# Fitting an antibody to ribosomal protein mL49

The starting design is an antibody Fv whose heavy and light chains both rest against a largely helical surface of mL49, a large ribosomal subunit protein from Schizosaccharomyces pombe. Every structure and binding outcome here is computed, not measured.

Target sequence: STIASESLRFHVSRTPSKNLPVYLDYKQRGTKILTLIRKIHGDSNALRLRLISTLKMSPKDVYVNKLTNQVVLKGNHIVTVREWLQDQGF

Starting design: VH: QVQLVQSGAEVKKPGSSVKVSCKASGGNFRARPIHWVRQAPGQGLEWMGEISLLLDTIDYNQRFKGRVTITADESTSTAYMELSSLRSEDTAVYYCARMGFVNPSYNKNIWGQGTLVTVSS VL: DIVMTQTPLSLSVTPGQPASISCRSSQSLLSKYGFTQLHWYLQKPGQSPQLLIYEVSNRASGVPDRFSGSGSGTDFTLKISRVEAEDVGVYYCMQSLESPYTFGQGTKLEIK

Computed backbone of the complex, before any changes:
């Protein structure tokens, strides 16, 4: 049989205390909020594209930090992202 | 287990309204939209609209021209679809469904059992 | 609205033989983020619809590997490699690219 391709090319691991690794980060000036997704294994850009599509966000408001392989969303999306990740089984 | 349980069958007169309930059990009620789909006897499937508590949005099929109102009560995990100004061609089985197409090994599509609404004079 | 056209509308298959159902959309179902929003449902007699295939070719949980999907753009195919008695029902393709979400007319599968 032919196995269908894996549509997800990423996995998000929980912390040792079993929390989803989604955090707020405030810019040094304190006026901008970022939502960070850590502990991503695999293709972080695939996660980014799913978030943009599903959450109906602008592509320029969701990016991958290439040094850390984290996905960053501009603004406070911590609740929405955690609920979405949980619904996906992470 | 995630389940959607709908209210029972109804018989309505033309011009009246019907409100069908869809109670979700299991899982996170807010995380996925609830969709409404109907099926007239012997006919195919017709999408009526969706409500997303995650995105705080409601989207309607314009074919119903404002006759459909979709709401949800998070405290009871229940979605509702109200169809007004009923006509005989509104006779159908009405389904609620949670449709999700990401991570299919976990994120199952779940449909309610359907609610027959019969509109007759 | 995106029009979804299925062929054939009815088919009768000897058990163990293959079946193939075609679905054509009035416009491409490829989203600008690279996801093709075409899905297949089966409605068995007396039951609610159930998801078989999502995003063209991915089997939903619990769906046997004798079901496969393929296609791109506007032309899509559902194949059953060896039809079994439990496969009877009506098959629908469905698009979720843009509102209103729309279904094909359905293809009724019967056993000869």
């Amino acid at each position: 049989s032919t196995i269908a391709s894996e549509s997800l090319r990423f996995h998000v691991s929980r912390t040792p205390s079993k929390n989803l690794p989604v955090y707020l980060d405030y810019k040094q000036r304190g006026t901008k909020i970022l939502t960070l997704i850590r502990k991503i294994h695999g293709d972080s850009n695939a996660l980014r594209l799913r978030l943009i599509s599903t959450l109906k966000m602008s592509p320029k408001d969701v990016y991958v930090n290439k040094l850390t392989n984290q996905v960053v969303l501009k603004g406070n999306h911590i609740v929405t992202v955690r609920e979405w990740l949980q619904d996906q089984g992470f | 287990q995630v389940q959607l349980v709908q209210s029972g069958a109804e018989v309505k007169k033309p011009g009246s309204s019907v409100k069908v309930s869809c109670k979700a059990s299991g899982g996170n009620f807010r995380a996925r939209p609830i969709h409404w789909v109907r099926q007239a006897p012997g006919q195919g499937l017709e999408w009526m609209g969706e409500i997303s508590l995650l995105l705080d949005t409601i989207d309607y099929n314009q074919r119903f021209k404002g006759r459909v109102t979709i709401t949800a009560d998070e405290s009871t995990s229940t979605a509702y679809m109200e169809l007004s100004s009923l006509r005989s061609e509104d006779t159908a089985v009405y389904y609620c469904a949670r449709m999700g197409f990401v991570n299919p090994s976990y994120n199952k599509n779940i449909w309610g059992q359907g609610t027959l609404v019969t509109v007759s004079s | 609205d995106i029009v979804m056209t299925q062929t054939p509308l009815s088919l009768s298959v000897t058990p163990g033989q293959p079946a193939s159902i075609s679905c054509r959309s009035s416009q491409s179902l490829l989203s600008k983020y690279g996801f093709t929003q075409l899905h297949w449902y089966l409605q068995k007699p007396g039951q609610s619809p159930q998801l078989l295939i999502y995003e063209v070719s991915n089997r939903a949980s619990g769906v046997p590997d004798r079901f496969s999907g393929s296609g791109s753009g506007t032309d899509f195919t559902l194949k059953i490699s060896r039809v079994e008695a439990e496969d009877v029902g009506v098959y629908y393709c469905m698009q979720s690219l843009e509102s209103p979400y729309t279904f094909g007319q359905g293809t009724k599968l019967e056993i000869k």

Binder residues carry H: for the heavy chain or L: for the light, and target residues have no prefix. Numbering is sequential along each chain.

At one side of the site, H:R30 and H:R32 form salt bridges with the target's E83 and D87, while H:L54 lies against T80 and W84. CDR-H3 gathers around Q88. At the other side, L:Y33 and L:F35 cover the helix around S53, and L:E55 pairs with R50.

Each step mutates the incumbent, the best design so far, and is judged against it. Mutations carry forward only when a step produces a new incumbent.

## The acidic patch at E83 and D87

Does H:A31→Y make a better, worse or equivalent binder? A worse one, in the prediction. Alanine rests against D87. Tyrosine keeps that contact and reaches W84, packing and hydrogen bonding there. Other contacts rearrange, and H:R30 loses its salt bridge with E83. The contacts alone do not settle why the exchange is unfavorable.

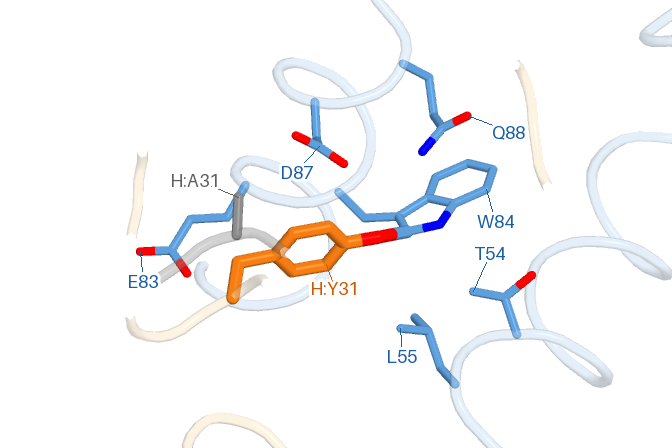
H:A31→Y with the old side chain in gray, the new in orange, and target residues including E83, W84 and D87 in blue. Throughout, dashed lines are the polar contacts of just the one model drawn; the text follows the consensus of the predictions, so the two can differ.

Is binding enhanced by H:R32→K? No, predicted binding is essentially unaltered, so the incumbent stays. Lysine reproduces both the packing and the salt bridge that arginine makes with D87, suggesting that either long, positive side chain suits this carboxylate.

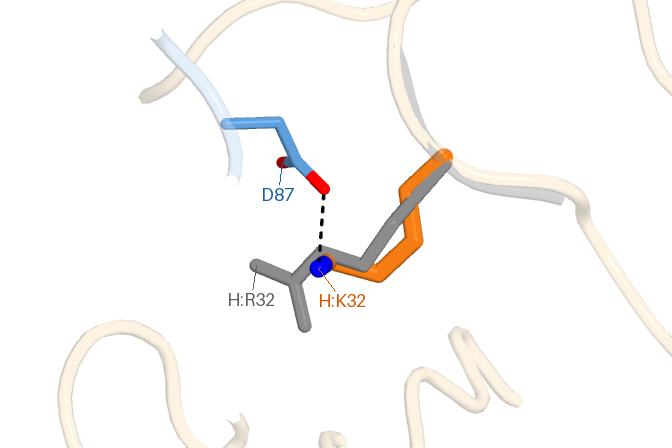
H:R32→K beside target residue D87.

Would H:R30→H improve affinity? No, computed affinity is steady, and arginine is retained. Histidine replaces the salt bridge to E83 with a hydrogen bond and packing against the same residue. A polar partner seems to serve about as well here as a fully charged one.

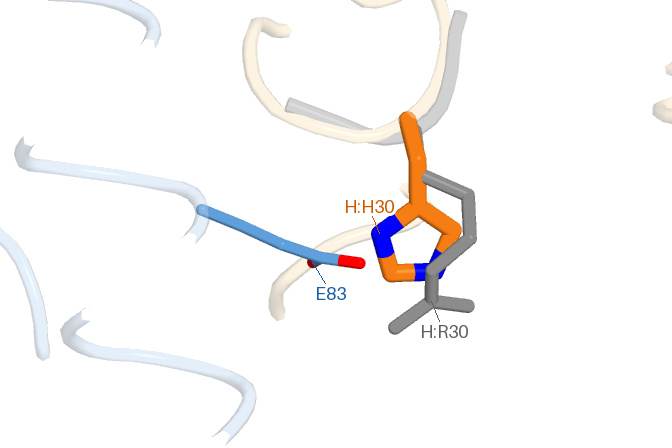
H:R30→H beside target residue E83.

Does H:Y106→P hurt or help binding? It is predicted to hurt. Tyrosine lies across D87, Q88 and G89, whereas proline has no lasting contact with the target. H:V102 and H:N103 also stop packing against Q88. Proline's short reach and constrained backbone may both loosen the loop's hold on this helix end.

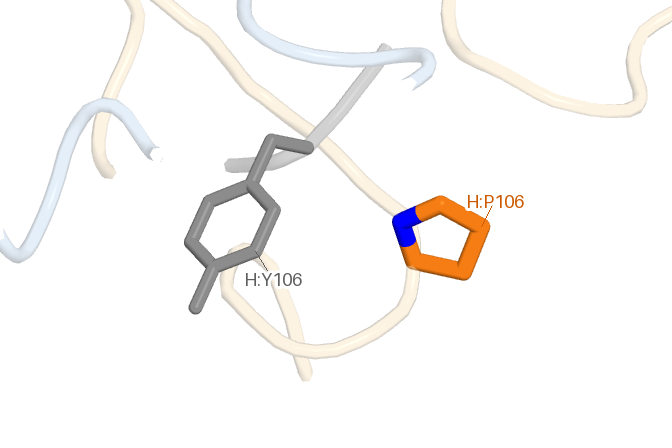
H:Y106→P, with the old binder laid onto the new pose and no target residue close enough to draw.

## CDR-H2 and the helix around R50

How does H:S52→W compare: better, worse or equivalent? It is a better binder by prediction and becomes the incumbent. Serine makes no steady target contact, but tryptophan reaches T54 and L55 at the end of a helix. Its broad ring plausibly buries surface that the small serine leaves uncovered.

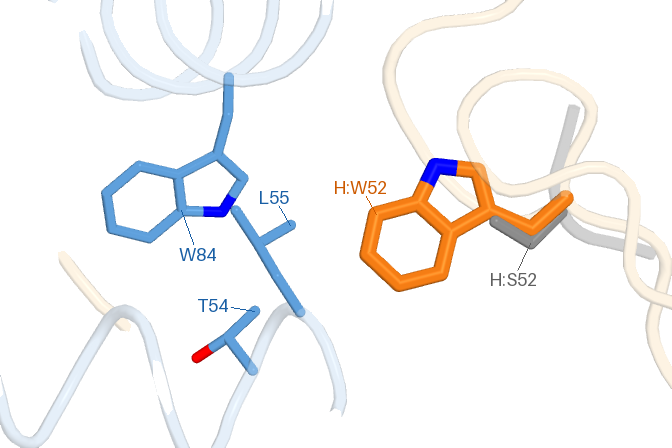
H:S52→W with target residues T54, L55 and W84.

Does L:E55→W enhance binding? No, predicted binding is greatly diminished. Glutamate forms a salt bridge with R50, and with tryptophan in its place the antibody cannot be reliably positioned on the target. Lost charge pairing, added bulk or both could be responsible.

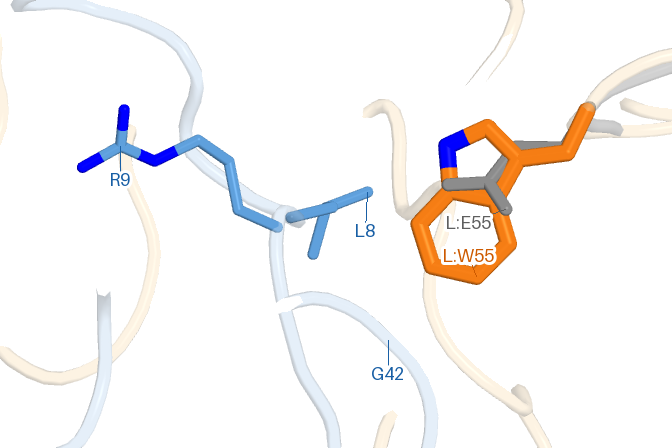
L:E55→W with target residues L8, R9 and G42, the old binder overlaid on the new pose.

Can H:L54→K improve affinity? No, modelled affinity drops sharply. In the incumbent, leucine sits against T80 and E83. Lysine keeps touching T80 and adds a hydrogen bond to it, but the binder shifts, separating H:R30 from E83 and H:A31 from D87. Despite the acidic residues nearby, this spot appears to suit a nonpolar side chain better.

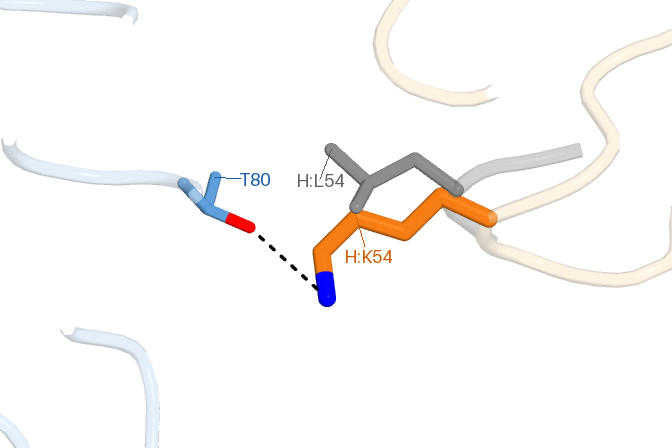
H:L54→K with target residue T80, the old binder overlaid on the new pose.

## CDR-H3 and the flanking loops

Will H:S105→N hurt or help? It helps predicted binding, and the variant takes over as incumbent. Neither serine nor asparagine holds a steady contact with the target, and neighboring residues lose some packing against Q88 and L8. An effect on loop shape is possible, but the contacts do not explain the gain.

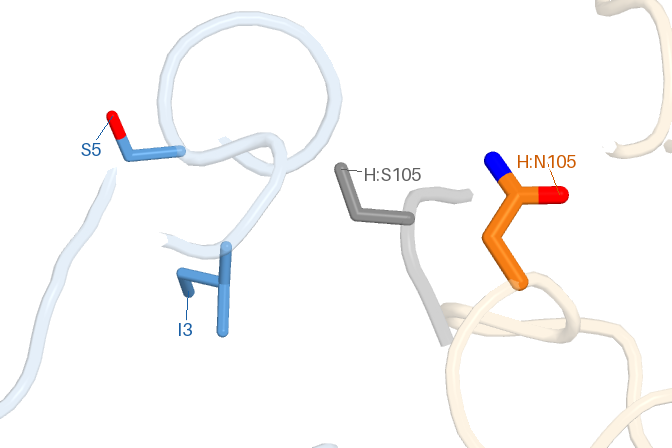
H:S105→N with target residues I3 and S5.

Is H:L55→Y/H:V102→Q/L:Y33→L a better, worse or equivalent binder? Far worse, as computed. H:Y55 keeps leucine's contact with the target's L55 and adds a hydrogen bond to its backbone. H:Q102 leaves valine's place among R50, W84 and Q88 to lie against D87. L:L33 keeps I52 and S53 but lets go of L49 and P59. The whole binder also shifts, and the damage cannot be assigned to any one mutation.

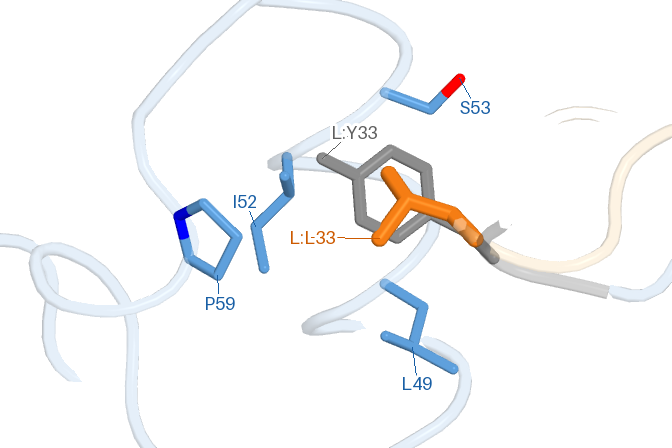
L:Y33→L with target residues L49, I52, S53 and P59.

Is binding enhanced by H:A31→Y on the present incumbent? No, it is predicted to diminish. This time tyrosine trades alanine's D87 contact for V79, T80 and E83. The salt bridge to E83 passes from H:R30 to H:R32, and H:W52 gains K56 while losing T54. Covering more of the helix does not appear sufficient for a gain.

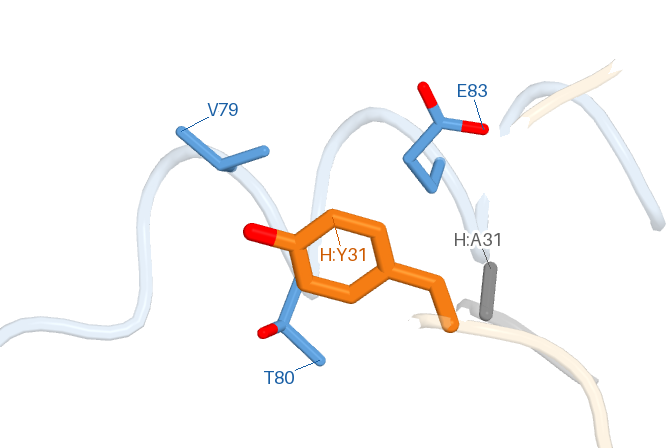
H:A31→Y with target residues V79, T80 and E83, the old binder overlaid on the new pose.

Does the combination H:A31→Y/L:Y54→V/L:L97→V improve affinity? Yes, predicted affinity improves, and all three mutations enter the incumbent. H:Y31 again exchanges D87 for V79, T80 and E83. L:Y54 only grazes S7, L:L97 has no steady target contact, and neither new valine makes one. Since H:A31→Y alone does worse on the same background, one or both light-chain mutations must make the difference, perhaps together with the tyrosine. The contacts do not reveal how.

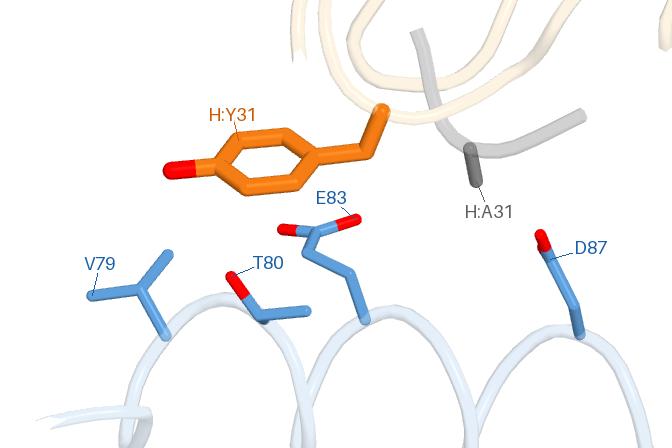
H:A31→Y with target residues V79, T80, E83 and D87.

## The surface around W84 and Q88

Does H:V102→L help or hurt? It hurts modelled binding. Leucine keeps valine's contacts with R50, W84 and Q88 and adds T54, but H:R32 and H:Y106 lose their packing against D87. Even a modestly longer side chain may change how the surrounding loops sit.

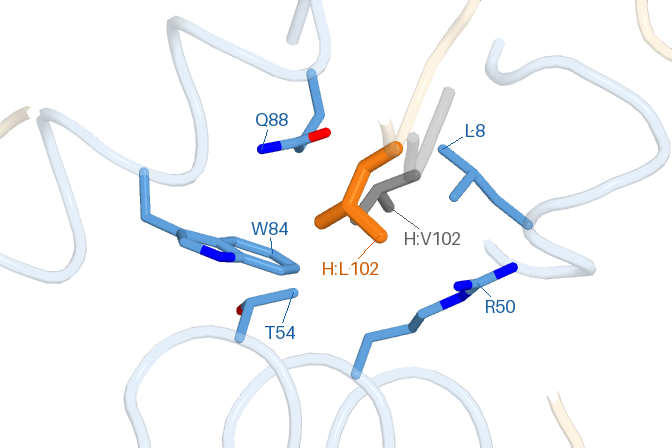
H:V102→L with target residues L8, R50, T54, W84 and Q88.

Where does H:L55→D/H:N103→Y/L:Y33→S land: better, worse or equivalent? It is predicted to be a far worse binder. In the incumbent, H:L55 touches K56, H:N103 packs against L8 and Q88 and hydrogen bonds to the Q88 backbone, and L:Y33 covers I52, S53 and P59. The variant has no trustworthy bound arrangement, so its new contacts cannot be read and no single mutation can be blamed.

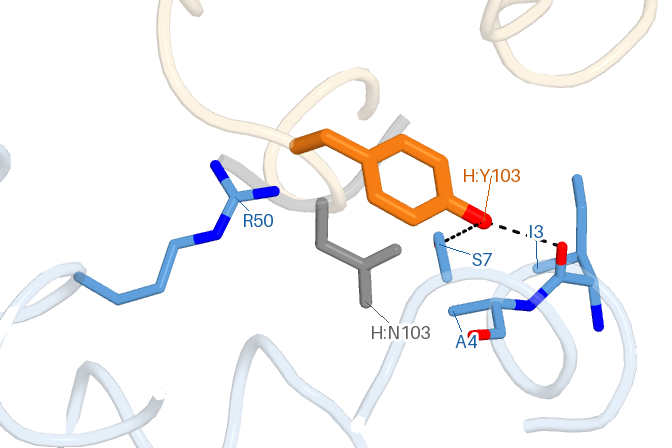
H:N103→Y with target residues I3, A4, S7 and R50, the old binder overlaid on the new pose.

Is binding enhanced by H:V102→W? No, computed binding is much diminished. Tryptophan retains R50, W84 and Q88 and reaches the hydrophobic L8, F10 and F90. Meanwhile H:N103 loses L8 and H:Y106 loses D87. Taken with the leucine result, this suggests that extra bulk here costs more in overall fit than it earns in local packing.

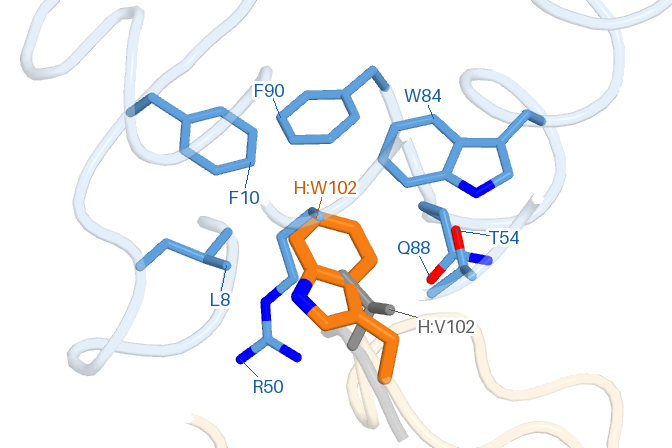
H:V102→W with target residues including L8, F10, R50, W84, Q88 and F90.

Would H:F101→Q improve affinity? No, expected affinity falls steeply. Phenylalanine only brushes R50, while glutamine packs against D87 and hydrogen bonds to its backbone. Elsewhere, H:R32 loses its salt bridge with E83 and H:Y106 comes off D87. The ring may support the loop's shape, a role its slight target contact would not show.

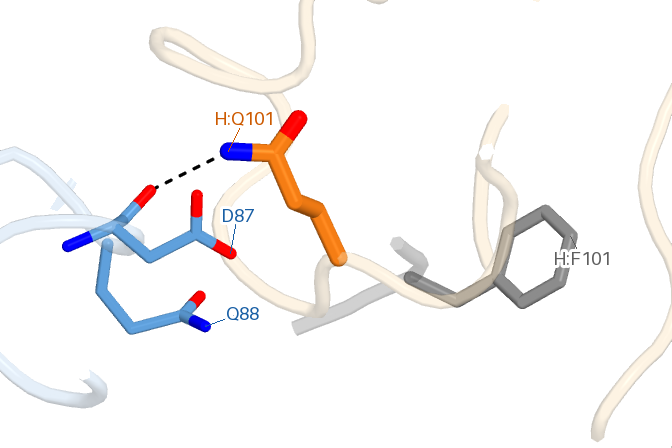
H:F101→Q with target residues D87 and Q88.

Does H:Y106→V/H:K108→S/L:Y33→L hurt or help? Neither, by prediction, so the incumbent stands. H:V106 keeps Q88 but gives up D87 and G89. H:S108 only skims D87, where lysine packs, and L:L33 holds I52 and S53 without reaching P59. New contacts, including a salt bridge from H:E50 to K56, may offset these losses, though the individual effects cannot be separated.

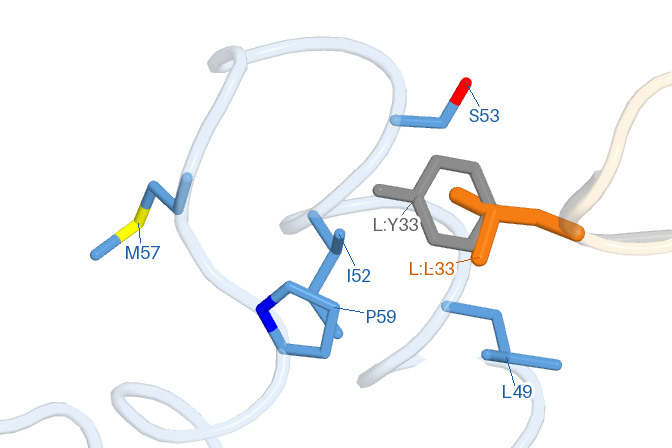
L:Y33→L with target residues L49, I52, S53, M57 and P59.

Is H:Y106→L better, worse or equivalent? Equivalent in the prediction, and tyrosine stays. Leucine loses D87 but still covers Q88 and G89. Set beside proline and valine, it suggests that packing against Q88 matters more here than an aromatic ring does.

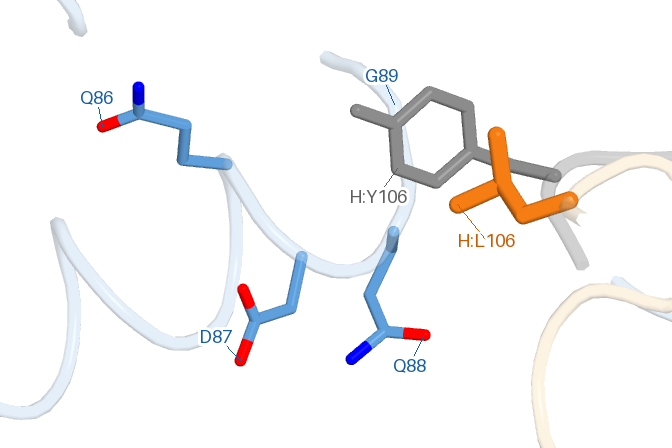
H:Y106→L with target residues Q86, D87, Q88 and G89.

## The whole interface

The best design combines H:A31→Y/H:S52→W/H:S105→N/L:Y54→V/L:L97→V. It is predicted to bind far better than the starting design, and its interface is modelled with confidence.

Final design: VH: QVQLVQSGAEVKKPGSSVKVSCKASGGNFRYRPIHWVRQAPGQGLEWMGEIWLLLDTIDYNQRFKGRVTITADESTSTAYMELSSLRSEDTAVYYCARMGFVNPNYNKNIWGQGTLVTVSS VL: DIVMTQTPLSLSVTPGQPASISCRSSQSLLSKYGFTQLHWYLQKPGQSPQLLIVEVSNRASGVPDRFSGSGSGTDFTLKISRVEAEDVGVYYCMQSVESPYTFGQGTKLEIK

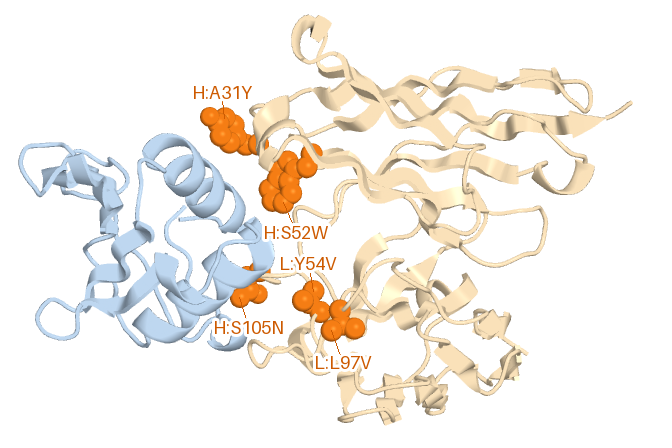
The final complex, with the target in pale blue, the binder in pale orange and side chains that differ from the start as orange spheres.

For this target, the predictions favor complementary charges on both sides of the site: arginine or lysine at H:32 facing D87, and glutamate at L:55 facing R50. Along the helices, they favor tryptophan at H:52 against the target's L55 and nonpolar leucine at H:54 against T80. L:Y33 and the untested L:F35 cover the helix around R50, although leucine at L:33 is tolerated in one combination.

In CDR-H3, the preferred arrangement is phenylalanine at H:101, compact valine at H:102, and a side chain at H:106 that packs against Q88, such as tyrosine or leucine. H:N103 hydrogen bonds to the Q88 backbone but is never tested alone. Asparagine at H:105 is favored without a steady target contact, and tyrosine at H:31 only in company with the light-chain valines.

The predictions argue against more bulk at H:102, glutamine at H:101, proline at H:106, lysine at H:54 and tryptophan at L:55. Several of these add local contacts while others slip away, so judge each mutation by how the whole binder sits.